The target is ClpS, the ATP-dependent Clp protease adapter protein, from an unclassified Candidatus Pelagibacter. The binder is a nanobody, and each chain is numbered sequentially, without an antibody numbering scheme.

Target sequence: MNNLLKLPKNIRKKKINAPKKIALYLLNDDFTSMDFVVKILIMYFNKHNHEAEKLMIKVHTYGKALCGIYSLDIGITKRNAVNKYSRDNSYPLKCISKKI

Starting nanobody: QVQLQESGGGLVQAGGSLRLSCAASGITISGLRMAWYRQTPGKQRERIAIITSDGSTFYVDSVKGRFTISRDDAKNTMYLQMNSLIPEDTAVYYCNLILEDDLDFDEFWGRGTQVTVSS

The predicted pose of the binder on its target:
């Protein structure tokens, strides 16, 4: 919750005592092809084809799905890589992170 | 407290135009992912347009070429320009934004504005 317009949001939300783990999710957007979502799940989240297809269906059906839990540094790097790859391929697919 | 307030809805004849506004308070919308949704009674809310952090825009086929999403950072307001309206565009229109950082994300919704297109 960030109601303070005068503060930079990243300063407000970043803490020196970072959590040990974060969860990564893919958000549904209805514009990214289902095949691309499966590709992301295989390439970045080490899912087998069948598992990736099931997770893609969860993203489509429920609006988002948990893709993995990682240490903070690894998770942020992976989130950023997924988002960059998606935009490089002209898709609005968004990976977000949440502390555990 | 973050608030999103839609305005600009109303009754319009087919072929007409409306411009919806989503004014934000409690948050600066520059660089944030935002979207327009619409909902008809008895149906699921449909995402019809997205504007990404880099300003790229995406539309569902049913509105592509007719609707334009945009953002005015100086007014802290997102817009939906709706042209060539048809009765099937009748719905409550909602604005949506995602606020995220490394540790969390939040989703915010407006209260909605009714658009009614008569033939």
């Amino acid at each position: 919750m960030n109601n303070l317009l005068k503060l930079p949001k990243n300063i407000r939300k970043k803490k020196i005592n970072a959590p040990k783990k974060i969860a990564l999710y893919l958000l549904n957007d209805d514009f990214t092809s289902m095949d691309f979502v499966v590709k992301i799940l295989i390439m970045y989240f080490n899912k087998h084809n069948h598992e990736a297809e099931k997770l893609m269906i969860k993203v489509h059906t429920y609006g988002k799905a948990l893709c993995g839990i990682y240490s903070l540094d690894i998770g942020i790097t992976k989130r950023n890589a997924v988002n960059k790859y998606s935009r490089d391929n002209s898709y609005p697919l968004k990976c977000i992170s949440k502390k555990i | 407290q973050v608030q999103l307030q839609e305005s600009g809805g109303g009754l319009v004849q087919a072929g007409g135009s409306l411009r919806l506004s989503c004014a934000a308070s409690g948050i600066t919308i520059s660089g944030l992912r935002m979207a327009w949704y619409r909902q008809t009674p008895g149906k699921q809310r449909e995402r019809i347009a997205i504007i990404t952090s880099d300003g790229s825009t995406f539309y569902v086929d049913s509105v592509k070429g007719r609707f334009t999403i945009s953002r005015d950072d100086a007014k802290n307001t997102m817009y939906l320009q709706m042209n060539s309206l048809i009765p099937e565009d009748t719905a409550v229109y909602y604005c949506n934004l995602i606020l995220e950082d490394d540790l969390d994300f939040d989703e915010f919704w407006g209260r909605g504005t009714q658009v009614t297109v008569s033939s």

All structures and outcomes here are computed, not measured.

The site spans two target loops, N28 to F31 and S90 to K94, a strand from I96 to K99, and a helix bearing I76, R79 and R87. At the start, the nanobody's framework R47 and CDR2 residues I50 and F58 meet the loops, while CDR3 lies against the strand and helix.

Q: What does I98L+E100D+D104N, all in CDR3, do to the starting design?

A: It ranks better and becomes the best design so far. L98 grazes target L27 and K94, where isoleucine had no steady contact. The shorter D100 keeps the salt bridge to target K94, and position 104 stays marginal. Binder D101 gains a backbone hydrogen bond to target R79. CDR3 may sit more snugly, but no single mutation can be credited.

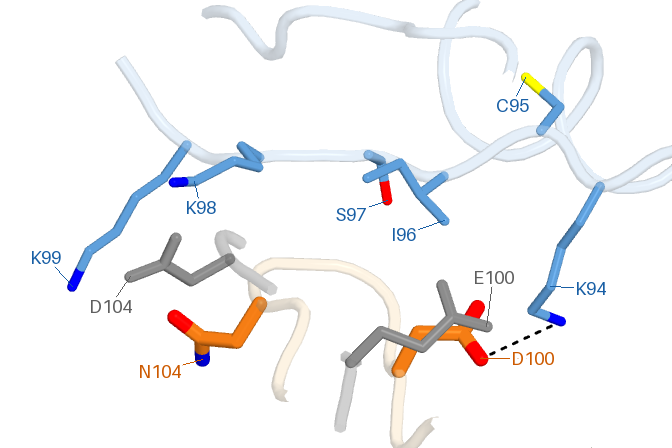
E100D and D104N near target K94 and S97 to K99, with old side chains gray, new ones orange and target residues blue. The close-ups each come from a single predicted structure, whose polar contacts are dashed; the text counts only contacts that most of the models share.

Q: How does G31I+T52Q, in CDR1 and CDR2, compare with the best design so far?

A: Predicted binding is much weaker. Q52 keeps the threonine's contact with target P92 and also reaches R87, while binder position 31 makes no steady contact either way. The contacts do not explain the drop, though replacing a flexible glycine could strain CDR1.

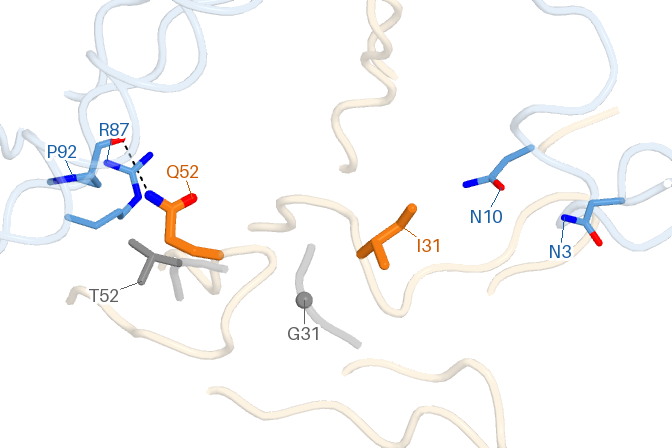
T52Q and G31I with target N3, N10, R87 and P92.

Q: What follows from D54T+F58V in CDR2 together with D101E in CDR3?

A: This candidate ranks worse. Binder F58 lay against target F31, S90, Y91 and P92, whereas the small valine meets only D30 in a different pose. E101 loses the aspartate's salt bridge to target R12 and backbone hydrogen bonds to R79 and S97, and T54 loses a faint contact with R87. Removing the aromatic ring or the polar links could have unseated the binder.

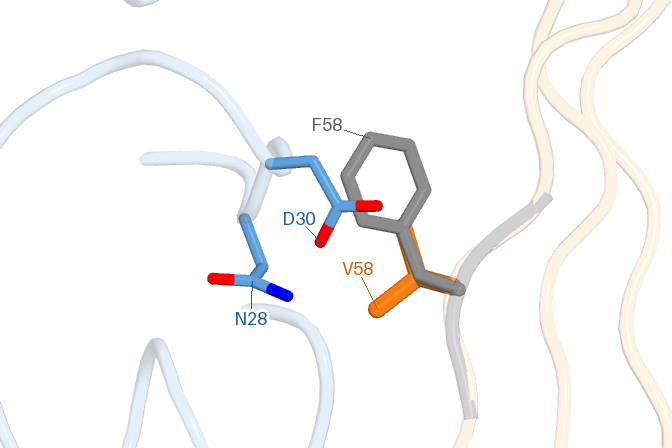
F58V with target N28 and D30, the old binder laid onto the new pose.

Q: How does G31I+L98V+F105W, spanning CDR1 and CDR3, fare?

A: It is predicted to bind far more weakly. V98 rests on target K94, and W105 keeps I96 but exchanges L27 for K64, so neither position now touches L27. The pose shifts: binder D100 trades its salt bridge with target K94 for one with R79, and binder L103 leaves target P19. I31 again has no steady contact, and the blame cannot be apportioned.

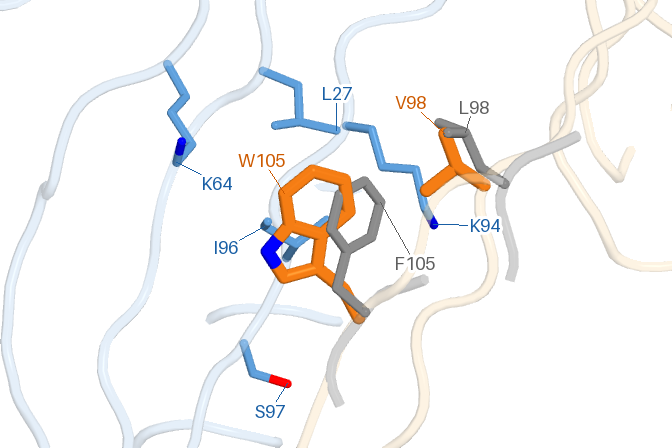
F105W and L98V with target L27, K64, K94, I96 and S97.

Q: What about G31H+Y59H+L98Y, one mutation in each CDR?

A: Predicted binding is reduced. Y98 lies against target L27, which leucine only grazed, but no longer touches K94. H59 skims target F31 as tyrosine did, and H31 finds no partner. These small changes leave the result unexplained, although every candidate replacing binder G31 has lost ground.

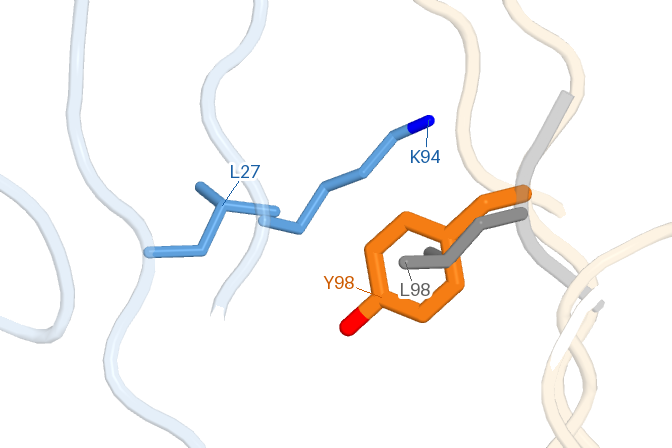
L98Y with target L27 and K94.

Q: What is the effect of D102P+N104D+F105W in CDR3?

A: Predicted binding is improved, and all three mutations are carried forward. P102 gives up the aspartate's salt bridge to target R79, yet packs against R79 and I76 and keeps the backbone hydrogen bond to S97. Binder D100 now forms a salt bridge with R79, and the restored D104 forms one with target K98. W105 leaves target L27 for K64, keeps I96 and pairs backbone to backbone with S97.

Binder D101 loses its backbone hydrogen bonds, and F58 leaves target S90. Proline may stiffen the loop so that its acids face the basic surface. F105W has now appeared in both a loss and a gain, so its context seems to matter.

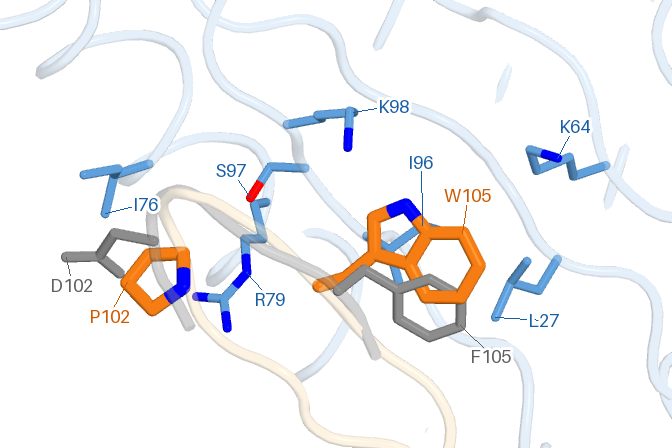
D102P and F105W with target I76, R79, K64 and I96 to K98.

Q: Where does S56R+L99D, in CDR2 and CDR3, rank?

A: It ranks better and is the new best design so far. R56 brushes target R87, S90, Y91 and P92, where serine made no steady contact, while position 99 has none before or after. Binder L98 gains packing on target I96, and W105 on K98. D99 might help indirectly, through loop shape or attraction to a basic surface, but its share cannot be separated from that of R56.

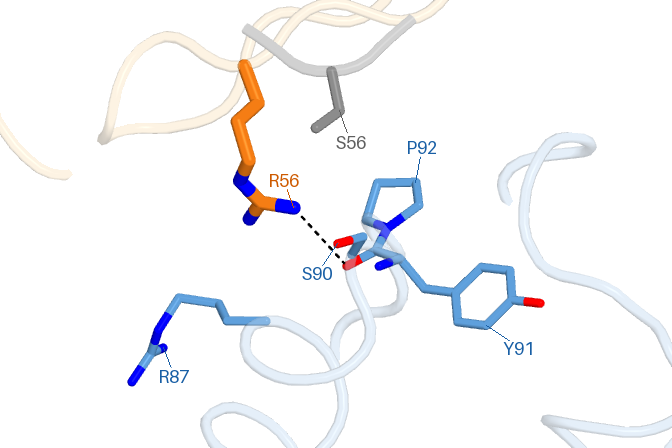
S56R with target R87, S90, Y91 and P92.

Q: What happens with T28I+L32T in CDR1 plus F58L in CDR2?

A: The combination is predicted to be strongly deleterious. I28 makes new contacts with target P8, N10 and I11, T32 grazes N10, and L58 still meets F31 and P92. However, binder I50 loses its packing on target D29, and D100 its packing on K94. New contacts near the target's N-terminus apparently do not make up for a looser central fit.

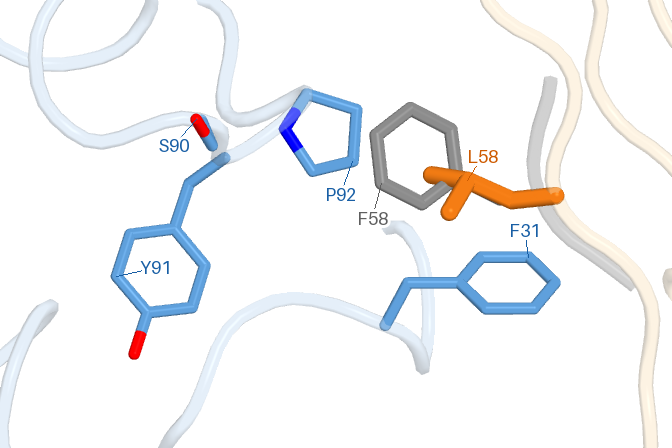
F58L with target F31, S90, Y91 and P92.

Q: How does CDR3 respond to L98R+D100E+D104W?

A: The candidate ranks far worse, and its placement is too uncertain for new contacts to be read. Previously, L98 nestled against target L27, K94 and I96, D100 bridged R79 and K94, and D104 paired with K98. Adding a positive charge and removing a negative one plausibly suits this basic surface poorly.

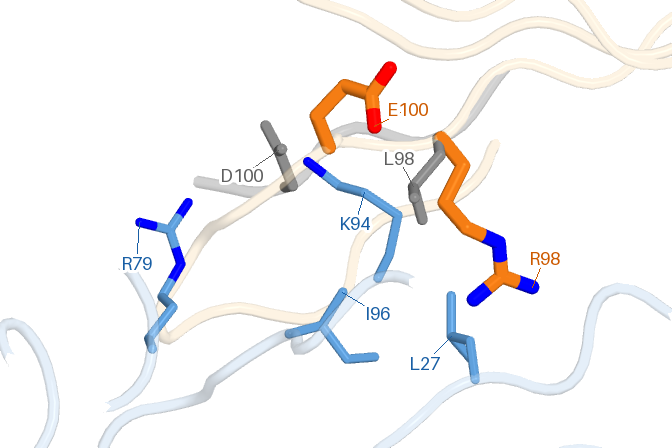
D100E and L98R laid onto the earlier design's pose, with target L27, R79, K94 and I96.

Q: What comes of G26Y+I27L+T52H, in CDR1 and CDR2?

A: Predicted binding is far weaker, with no reliable arrangement of the complex. Binder G26 and I27 had no steady target contacts, and T52 only skimmed target P92. Lost contacts therefore explain little, and the bulkier residues may instead disturb the loops' shapes.

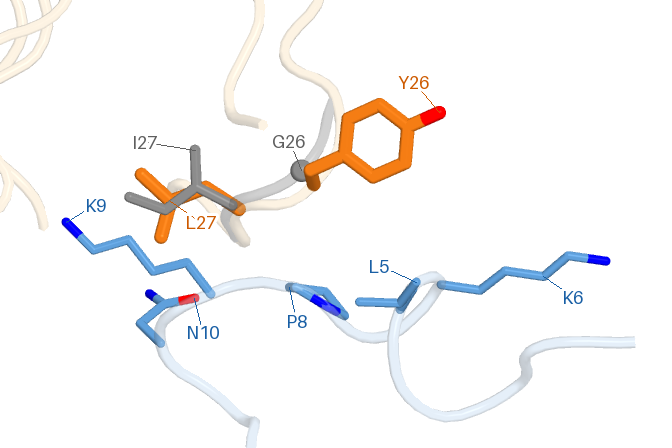
G26Y and I27L laid onto the earlier design's pose, with target L5, K6, P8, K9 and N10.

Q: And I27D+I50W+R56I, in the same two loops?

A: This one ranks much worse, again without a trustworthy pose. Binder I50 fitted against target D29 and F31, where tryptophan may be too large. I56 replaces an arginine that lightly touched the target's S90 to P92 stretch. D27 puts a charge at a position that had no steady target contact and may support CDR1.

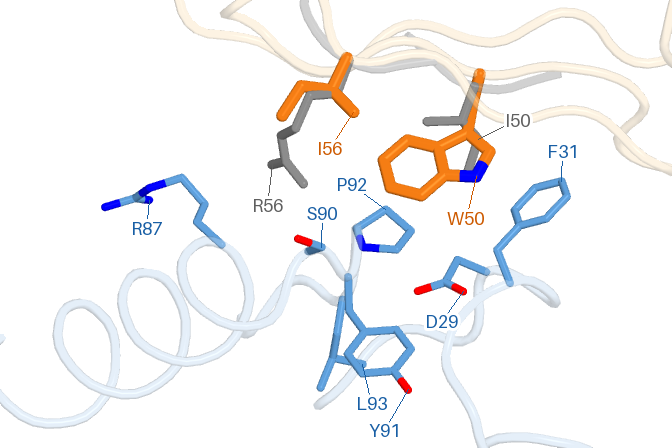
I50W and R56I laid onto the earlier design's pose, with target D29, F31, R87 and S90 to L93.

Q: What does Y59W in CDR2 do alongside D99H+F108Y in CDR3?

A: The candidate is predicted to bind more weakly. W59 only grazes target F31, as tyrosine did, and binder positions 99 and 108 remain without steady contacts. Binder L103 gains target L72, but W105 loses K98. That packing arrived together with D99, which hints at an indirect role for the aspartate.

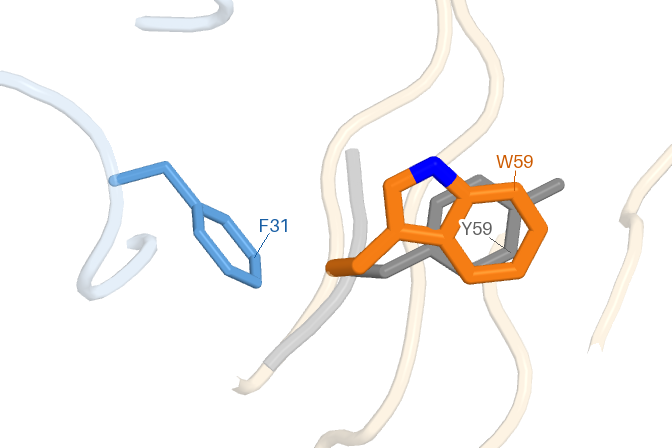
Y59W beside target F31.

Q: How does I50L+D104F, in CDR2 and CDR3, compare?

A: Predicted binding is greatly reduced. L50 keeps target F31 but loses D29, and F104 rests on target K99 in place of the aspartate's salt bridge to K98. The pose shifts, with binder R47 now against target F31. Either the altered branching at position 50 or the missing charge could be responsible.

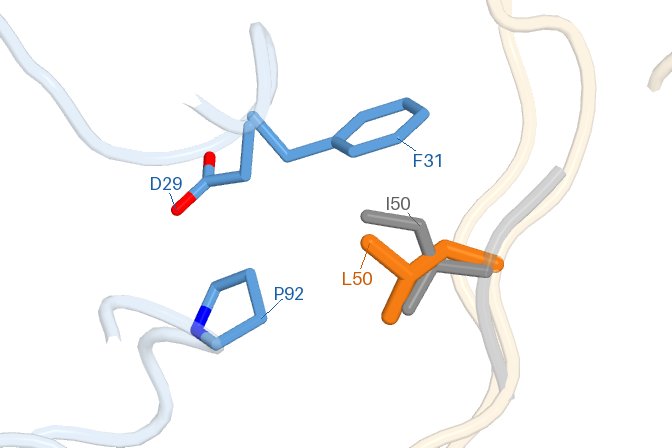
I50L with target D29, F31 and P92.

Q: What results from I50N+R56L in CDR2 with D100W in CDR3?

A: It ranks far worse. W100 has only a backbone hydrogen bond to target K94, where aspartate formed salt bridges with both R79 and K94. N50 loses target D29, and L56 has no steady contact. In the shifted pose, binder R47 loses its hydrogen bond to target D29 and its salt bridge to D30. Charge pairing thus erodes on both sides of the site, a likely cost.

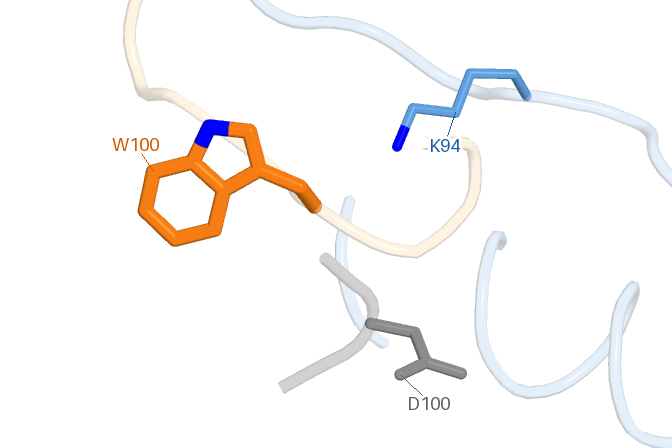
D100W with target K94, the old binder laid onto the new pose.

Q: What is the outcome of L98I+P102A+W105F in CDR3?

A: These mutations together are predicted to be highly deleterious. I98 only grazes target L27 and K94, and A102 loses proline's packing on I76 and R79. F105 retains target I96 and the S97 backbone pairing, and gains L27, but gives up K64 and K98. Binder D100 lets go of target R79, and L103 moves toward the helix, losing its backbone pairing with K99. Proline and tryptophan may help hold the loop in register.

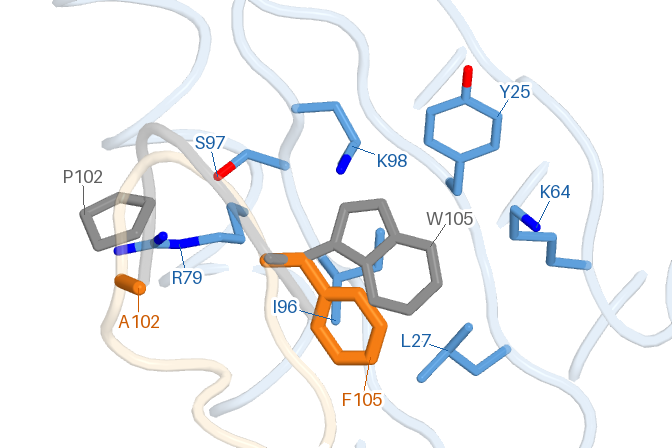
W105F and P102A with target L27, K64, R79 and I96 to K98.

Q: How does L32G+Y59R+F108Y, touching all three CDRs, fare?

A: Predicted binding is weaker. Y108 adds a hydrogen bond to target K9, R59 still just skims F31, and G32 has no steady contact, like leucine before it. Binder I50 swaps target D29 for P92, and L98 loses I96. A peripheral gain again seems not to offset central losses.

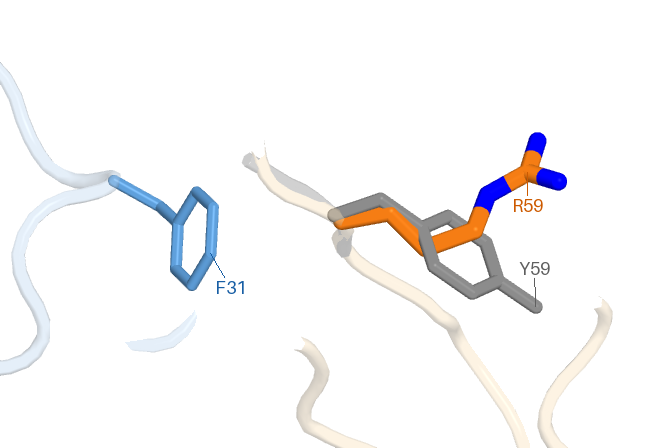
Y59R beside target F31.

The best design overall comes from the S56R+L99D candidate and carries S56R+I98L+L99D+E100D+D102P+F105W, with position 104 back at its original aspartate. It ranks far better than the start, and its interface is predicted with confidence.

Final sequence: QVQLQESGGGLVQAGGSLRLSCAASGITISGLRMAWYRQTPGKQRERIAIITSDGRTFYVDSVKGRFTISRDDAKNTMYLQMNSLIPEDTAVYYCNLLDDDPLDWDEFWGRGTQVTVSS

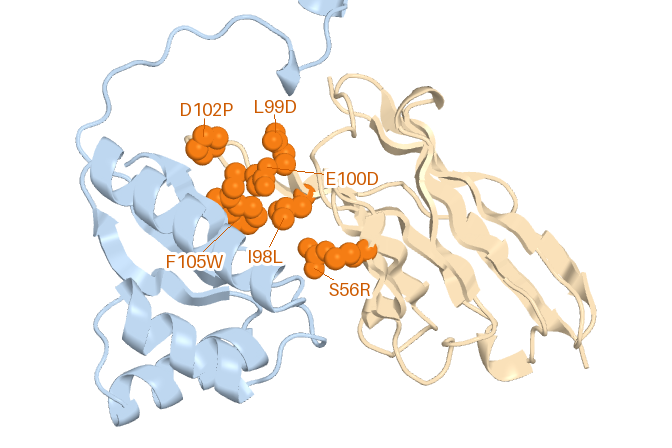
The whole final complex, with the target pale blue, the binder pale orange and side chains that differ from the start as orange spheres.

Since mutations always came in groups, the preferences at each position are inferences. In CDR3, the predictions favor short acids facing basic residues: D100 for target R79 and K94, and D104 for K98. They favor leucine at 98 against target L27, K94 and I96, proline at 102 against I76 and R79, and tryptophan at 105 across K64 and I96 to K98. The backbones of binder L103 and W105 pair with the target strand.

Around target F31, the predictions favor keeping isoleucine at binder position 50 and an aromatic ring at 58. They are supported by the unmutated framework residues V60, against F31, and R47, which grips target N28 to D30. The predictions argue against replacing the CDR1 glycines, changing the shape of I50, exchanging the CDR3 acids for bulky aromatics, or gaining peripheral contacts at the expense of central ones.